A tryptophan lying on the face of a β-sheet was the landmark of this site on the small ribosomal subunit protein bS6 from Bacteroidota. The same sheet carried a group of acidic side chains, several hydrophobic ones and an arginine, with a tyrosine-bearing loop alongside. A 70-residue helical minibinder was edited against this surface. All structures were modeled, and every verdict on binding was a prediction drawn from those models, with nothing measured.

Target sequence: MRQYECTFIVDPVLSGDEIKETAQLYVEHLKNNKCEIVNVDEWGIKQLAYPINRRSSGAYFVVEFKTAEVIGNLIEDLELAFRRDDRVLRFLTVKLDKHGVKYNDDKRNGLIGKKKEEKEESAEK

Starting binder: SEEMMREAKRILESILAEVEGDEALRKYLRNIFKFMVENRYSPAEVERRLKTIIKIGMQAKAEMELEANQ

Computed backbone of the complex, before any changes:
Amino acid sequence: MRQYECTFIVDPVLSGDEIKETAQLYVEHLKNNKCEIVNVDEWGIKQLAYPINRRSSGAYFVVEFKTAEVIGNLIEDLELAFRRDDRVLRFLTVKLDKHGVKYNDDKRNGLIGKKKEEKEESAEK
Amino acid sequence: SEEMMREAKRILESILAEVEGDEALRKYLRNIFKFMVENRYSPAEVERRLKTIIKIGMQAKAEMELEANQ
Repeated sequence: MRQYECTFIVDPVLSGDEIKETAQLYVEHLKNNKCEIVNVDEWGIKQLAYPINRRSSGAYFVVEFKTAEVIGNLIEDLELAFRRDDRVLRFLTVKLDKHGVKYNDDKRNGLIGKKKEEKEESAEK
Repeated sequence: SEEMMREAKRILESILAEVEGDEALRKYLRNIFKFMVENRYSPAEVERRLKTIIKIGMQAKAEMELEANQ
């Protein structure tokens, strides 16, 4: 199972509904290409460090997804769609390593915090 | 937790050291860090996302420099 994180920035001039629809389009694209969506973070409008296409801010989305098999076209097709989409200012897709995936899963399930609390209780004995 | 906050701050300082001299990116990274801490992101998530933000920022900066050379 391979896991990826895709960060993309949507044009802030669009309406709030259009921004969400744009992000949903890409979430559905991934689902239609046999990806499981692990998480969708909607950061809202954030100021950019550097202007992109004369925009000083953008609507950030971070989509974490996984797939059993990455055919070379999956990531290339996603990035081509981003490049052709005038609503998307910038994007970056990164592959998550196996250690990073496990740590995040443990944290989301509370295992990391629970193990720490259990150690503290044992030490109090 | 204090330990998670301490680790997250270490990560932020390490990342900021990589972009010394870029005040716009440093300010942006601190703002995103604050947002992630307030929303209880893990230190690993903080590190991964801040590194992505650096890459996105550097791509935008490079693009601006290419346009200026036109």

At the start, the binder's second helix laid I32 and F35 against the tryptophan, target W43, while binder Y28 met target residues Q47 to A49 and Y60. Its third helix ran across the sheet, where R48 and R49 paired with the target's acids. This design served as the current lead until a mutant outperformed it.

## Position 56

The first edit was I to Q at position 56, in the binder's third helix, where the isoleucine rested against target T7, R90 and L92. Predicted binding was sharply reduced. The mutant could not be placed on the target with confidence, so there were no new contacts to read. A polar amide was probably a poor substitute for a branched hydrocarbon on this stretch of sheet.

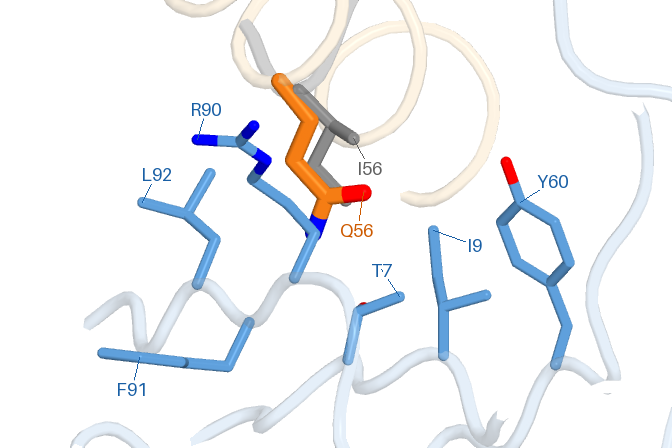
I to Q at position 56, overlaid on the lead's pose, with the old side chain gray, the new one orange and target residues including T7, R90 and L92 blue. In every panel, a dashed line is a polar contact in that particular model; a bond that most other predictions lack is treated as absent in the text.

## Position 44

Early in the third helix, a small side chain touching target Y103 was enlarged, A to F at position 44. Predicted binding was essentially unchanged. The ring met target G100 instead, and elsewhere binder E45 gained a salt bridge to target K107 while binder Y41 and T52 lost some packing. These shifts may have balanced out.

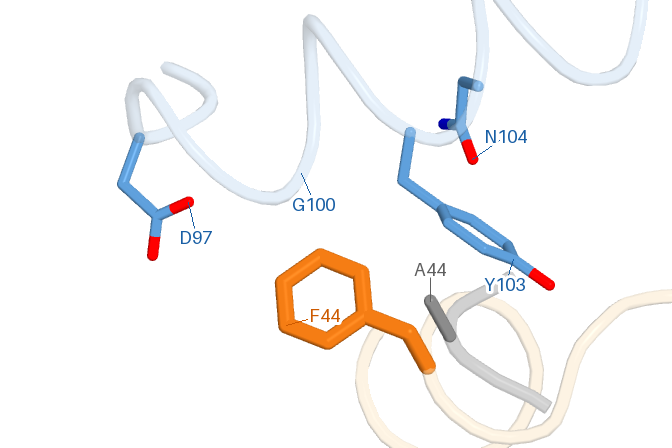
A to F at position 44, with target D97, G100, Y103 and N104.

## Position 52

The edit T to H at position 52 replaced a third-helix threonine that sat against target T7 and L92. This mutant underperformed in silico. The histidine nevertheless made hydrogen bonds to target E5, T7 and the backbone of L92, and reached V94. Fitting a larger polar ring against the sheet may have cost more than those bonds returned, a reminder that added contacts need not make a better design.

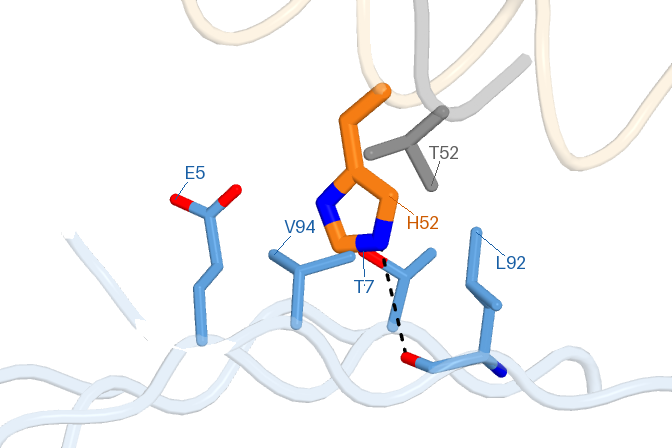
T to H at position 52, with target E5, T7, L92 and V94.

## Position 22

In a binder loop, an aspartate hydrogen-bonded to target Y50. With D to Y at position 22, predicted binding stayed about level. The tyrosine only grazed Y50, which gained a contact with binder L25 and lost one with binder M64. The original hydrogen bond therefore seemed dispensable in this setting.

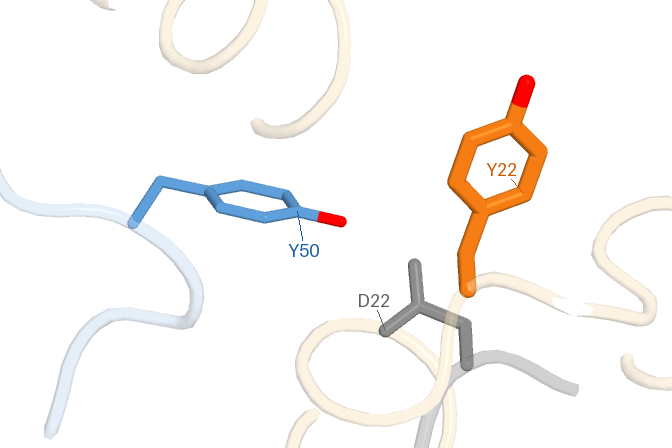
D to Y at position 22, beside target Y50.

## Position 42

Next came S to W at position 42, a loop serine that only brushed target Y103 and N104. The mutant performed about as well as the current lead in silico. The tryptophan leaned on target K107 and I112, but this packing, away from the sheet, apparently added little.

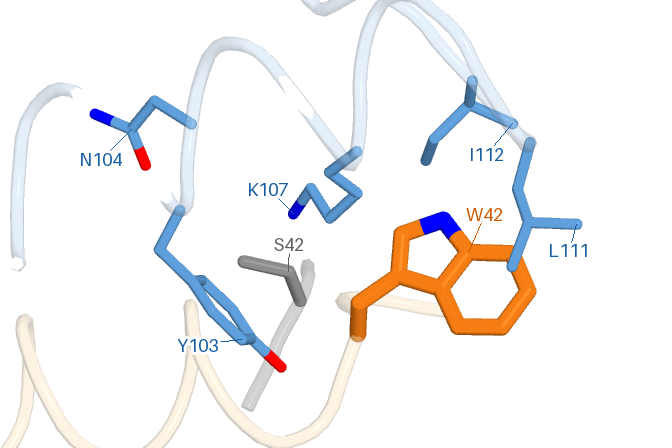
S to W at position 42, with target Y103, N104, K107, L111 and I112.

## Positions 42 and 54

This mutant combined S to M at position 42 with I to M at position 54. The serine lay at the edge of contact with target Y103 and N104, and the isoleucine, in the third helix, had no consistent target partner. Predicted binding was improved, and the double mutant became the current lead.

Neither methionine held a lasting contact with the target, and binder Y41 lost its packing against target D41. The contacts did not explain the gain, and neither edit could be credited alone.

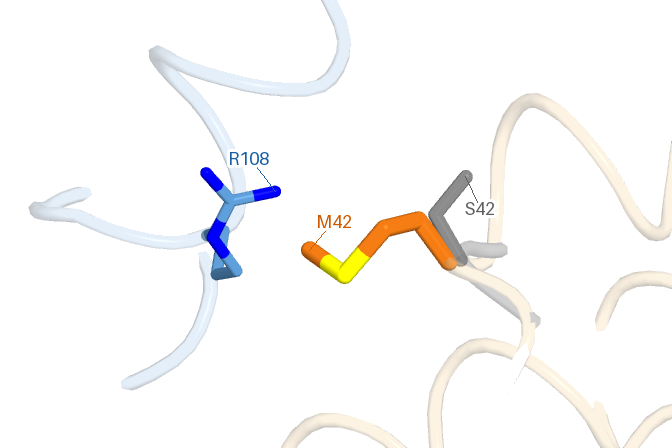
S to M at position 42 near target R108, with the earlier binder overlaid on the new pose.

## Position 6

In the first helix, R to Q at position 6 removed a charge that made no regular contact with the target. Predicted binding hardly moved, and the glutamine likewise found no partner. Elsewhere, binder R48 gained a hydrogen bond to target N104, while binder E45 came close to target D41, which was also negative.

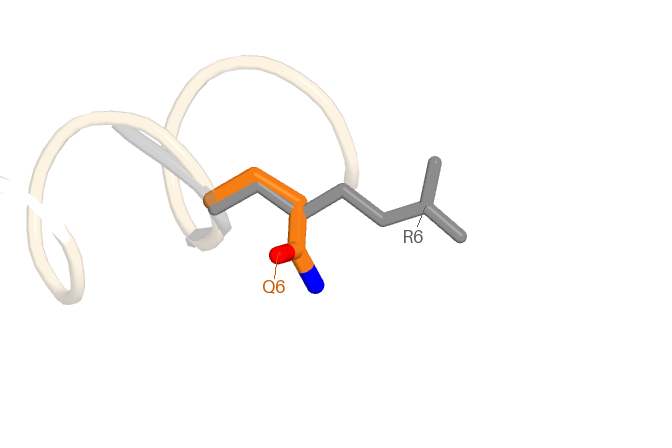
R to Q at position 6, with the earlier binder overlaid on the new pose and no target residue near enough to draw.

## Position 45

The edit E to V at position 45 replaced a third-helix glutamate that had no stable hold on the target. The mutant outperformed the current lead in silico and took its place. The valine settled against target Y103. That hydrophobic contact may have helped, as may the removal of a negative charge near the target's acidic patch.

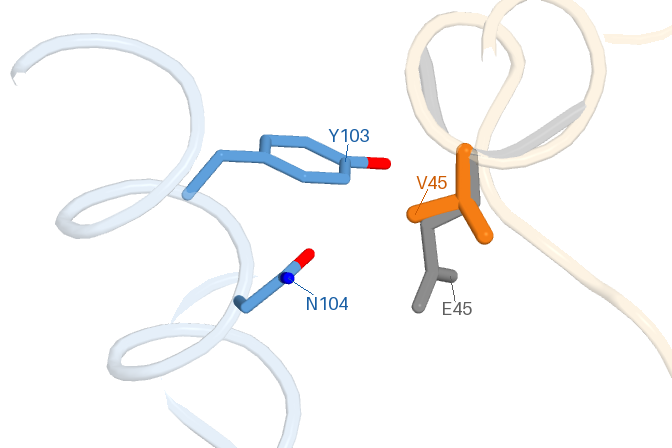
E to V at position 45 near target Y103 and N104, with the earlier binder overlaid on the new pose.

## Position 45 again

The side chain touching target Y103 was then lengthened, V to L at position 45. Predicted binding was about the same, so valine stayed. The leucine merely skimmed target E5 and no longer lay against Y103. Since losing that contact cost little, the earlier gain probably owed more to removing the glutamate than to valine's particular fit.

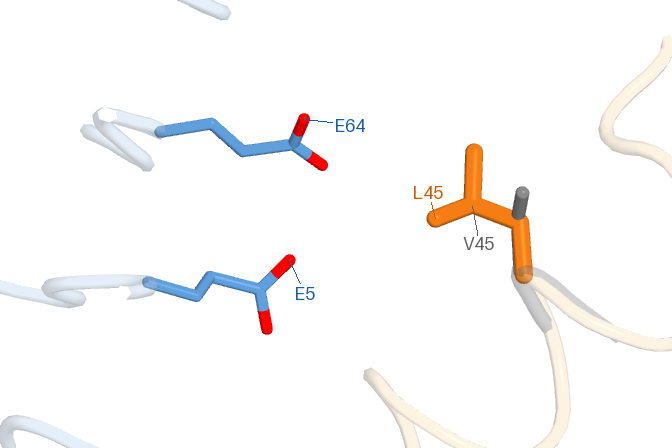
V to L at position 45 near target E5 and E64, with the earlier binder overlaid on the new pose.

## Position 63

Late in the third helix, a glutamate formed a salt bridge with target R90. Reversing its charge, E to R at position 63, greatly reduced predicted binding. No reliable bound arrangement emerged. The likely cause was that an attraction had become a repulsion between two arginines.

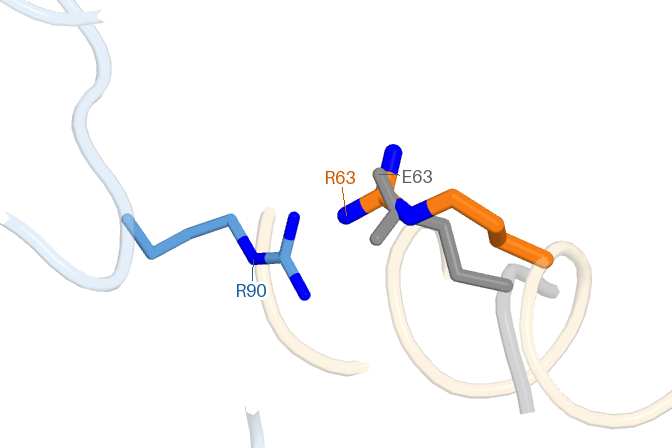
E to R at position 63, overlaid on the lead's pose beside target R90.

## Position 4

The edit M to Q at position 4 changed a first-helix methionine with no persistent target contact. In silico, the mutant underperformed the current lead. The glutamine did not engage the target either, although binder Y28 lost its packing on target Y60. The local contacts offered no explanation, and an indirect effect on the binder's fold was only a possibility.

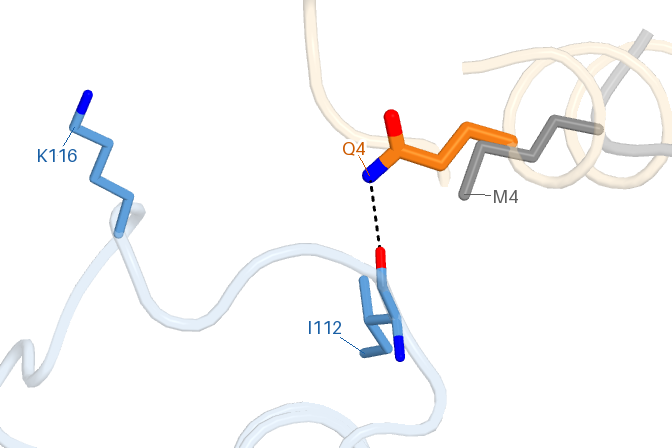
M to Q at position 4, with target I112 and K116.

## Position 57

A third-helix glycine that scarcely reached target Y50 was given a side chain, G to E at position 57. Predicted binding was improved, and the edit was carried forward.

The glutamate lay along target L48, A49, Y50 and R90, accepted hydrogen bonds from the backbone of A49 and Y50, and formed a salt bridge with R90. Backbone amides beside a positive charge make a good setting for a carboxylate, which probably explained the gain. Nearby, binder I56, A60 and M64 picked up contacts with target F91, R90 and I52, respectively. Some contacts were given up, notably the salt bridge from binder E63, so target R90 had in effect changed partners.

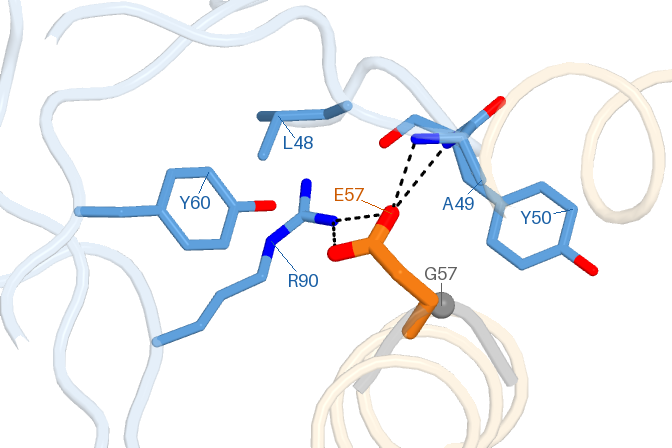
G to E at position 57, with target L48, A49, Y50, Y60 and R90.

## Positions 55 and 59

Two third-helix edits came together, K to I at position 55 and Q to R at position 59. The lysine rested on target L92, which the glutamine touched only lightly. The pair left predicted binding much as it was and was not kept. The isoleucine preserved the L92 contact, and the arginine hydrogen-bonded to the backbone of target F91, perhaps doing little more than water had done there.

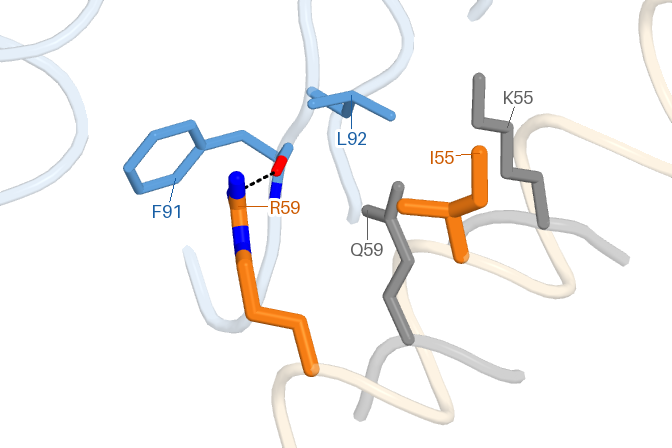
K to I at position 55 and Q to R at position 59, with target F91 and L92.

## Position 57 again

The edit E to T at position 57 replaced the glutamate that linked the target's A49 and Y50 backbone with R90. This mutant underperformed by a wide margin in silico. The threonine touched only Y50, with neither the backbone hydrogen bonds nor the salt bridge, and binder M64 left target I52. A short, neutral side chain apparently lacked the reach and charge that suited this spot.

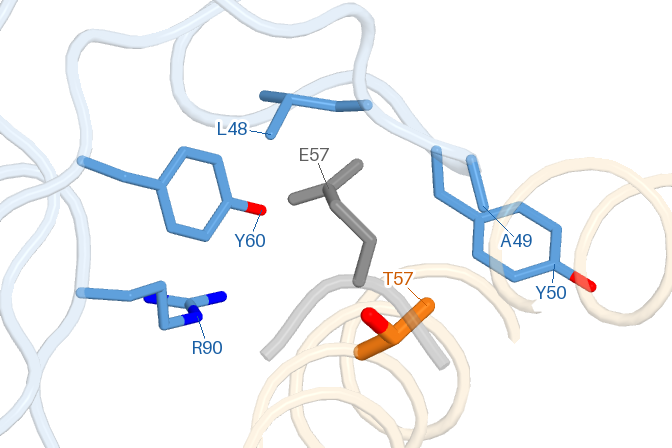
E to T at position 57, with target L48, A49, Y50, Y60 and R90.

## Positions 22 and 52

Here D to L at position 22 was paired with T to M at position 52. In the current lead, the aspartate lay against target Y50 and hydrogen-bonded to it, while the threonine touched target L92. Predicted binding was strongly reduced.

The leucine made only glancing contact with Y50, and the methionine met target T7 in place of L92. Binder R48 lost its packing on target E5 and its salt bridge to target E64, and binder M36 left target W43. The earlier single edits made extra bulk at position 52 the likelier culprit, but this mutant could not separate the two effects.

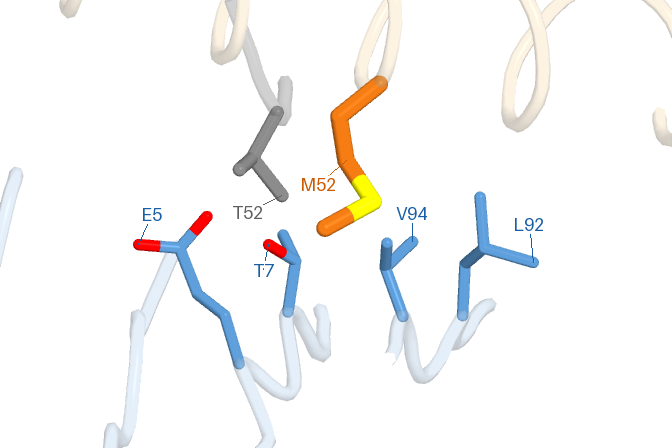
T to M at position 52, with target E5, T7, L92 and V94.

## Position 55

The edit K to I at position 55 was also made alone, again replacing the lysine on target L92. Predicted binding was effectively unchanged, and the lysine stayed. The isoleucine kept that contact and added target Y103. Its hydrocarbon probably did the same job as the nonpolar stem of the lysine.

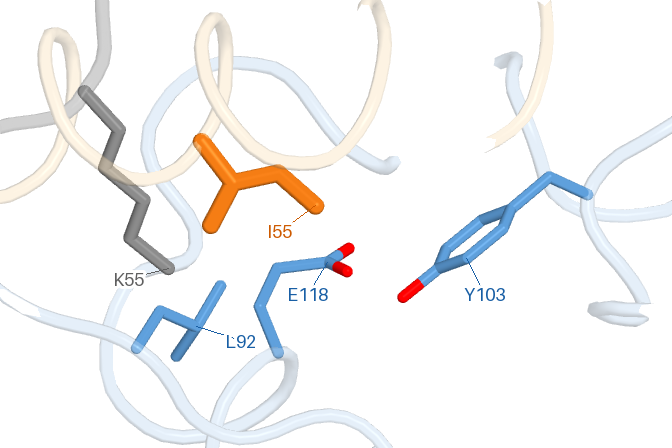
K to I at position 55, with target L92, Y103 and E118.

## The resulting design and what the target favored

The best design carried S to M at position 42, E to V at position 45, I to M at position 54 and G to E at position 57. It far outperformed the starting binder in silico, and its interface was modeled with confidence.

Final binder: SEEMMREAKRILESILAEVEGDEALRKYLRNIFKFMVENRYMPAVVERRLKTIMKIEMQAKAEMELEANQ

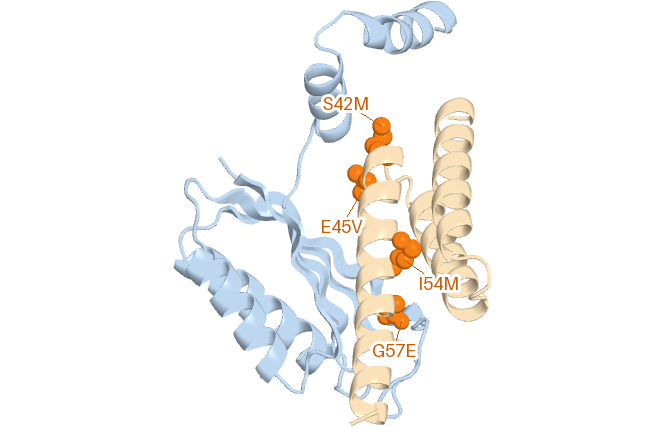
The whole final complex, with the target pale blue, the binder pale orange and the side chains that differ from the start as orange spheres.

The predictions favored a third helix that combined hydrophobic packing with well-placed charges. Binder position 56 suited a nonpolar side chain such as isoleucine against target T7, R90, F91 and L92. Position 57 suited a glutamate, long enough to join the target's loop backbone to R90. A small threonine was preferred at position 52, and an uncharged valine or leucine at position 45. The methionines at positions 42 and 54 were favored as a pair, for reasons the contacts did not reveal.

Much of the remaining modeled interface rested on residues that were never edited, so their requirements went untested. Binder R48 and R49 matched the acidic patch of target E5, D41 and E64. Binder I32, F35, M36 and I53 covered target W43, and binder Y28 hydrogen-bonded to target Y60.

The predictions disfavored glutamine at binder positions 4 and 56, threonine in place of the glutamate at 57, arginine at 63 facing target R90, and probably bulk at 52 and negative charge at 45. Aromatic rings at positions 22, 42 and 44 were tolerated but brought no predicted benefit.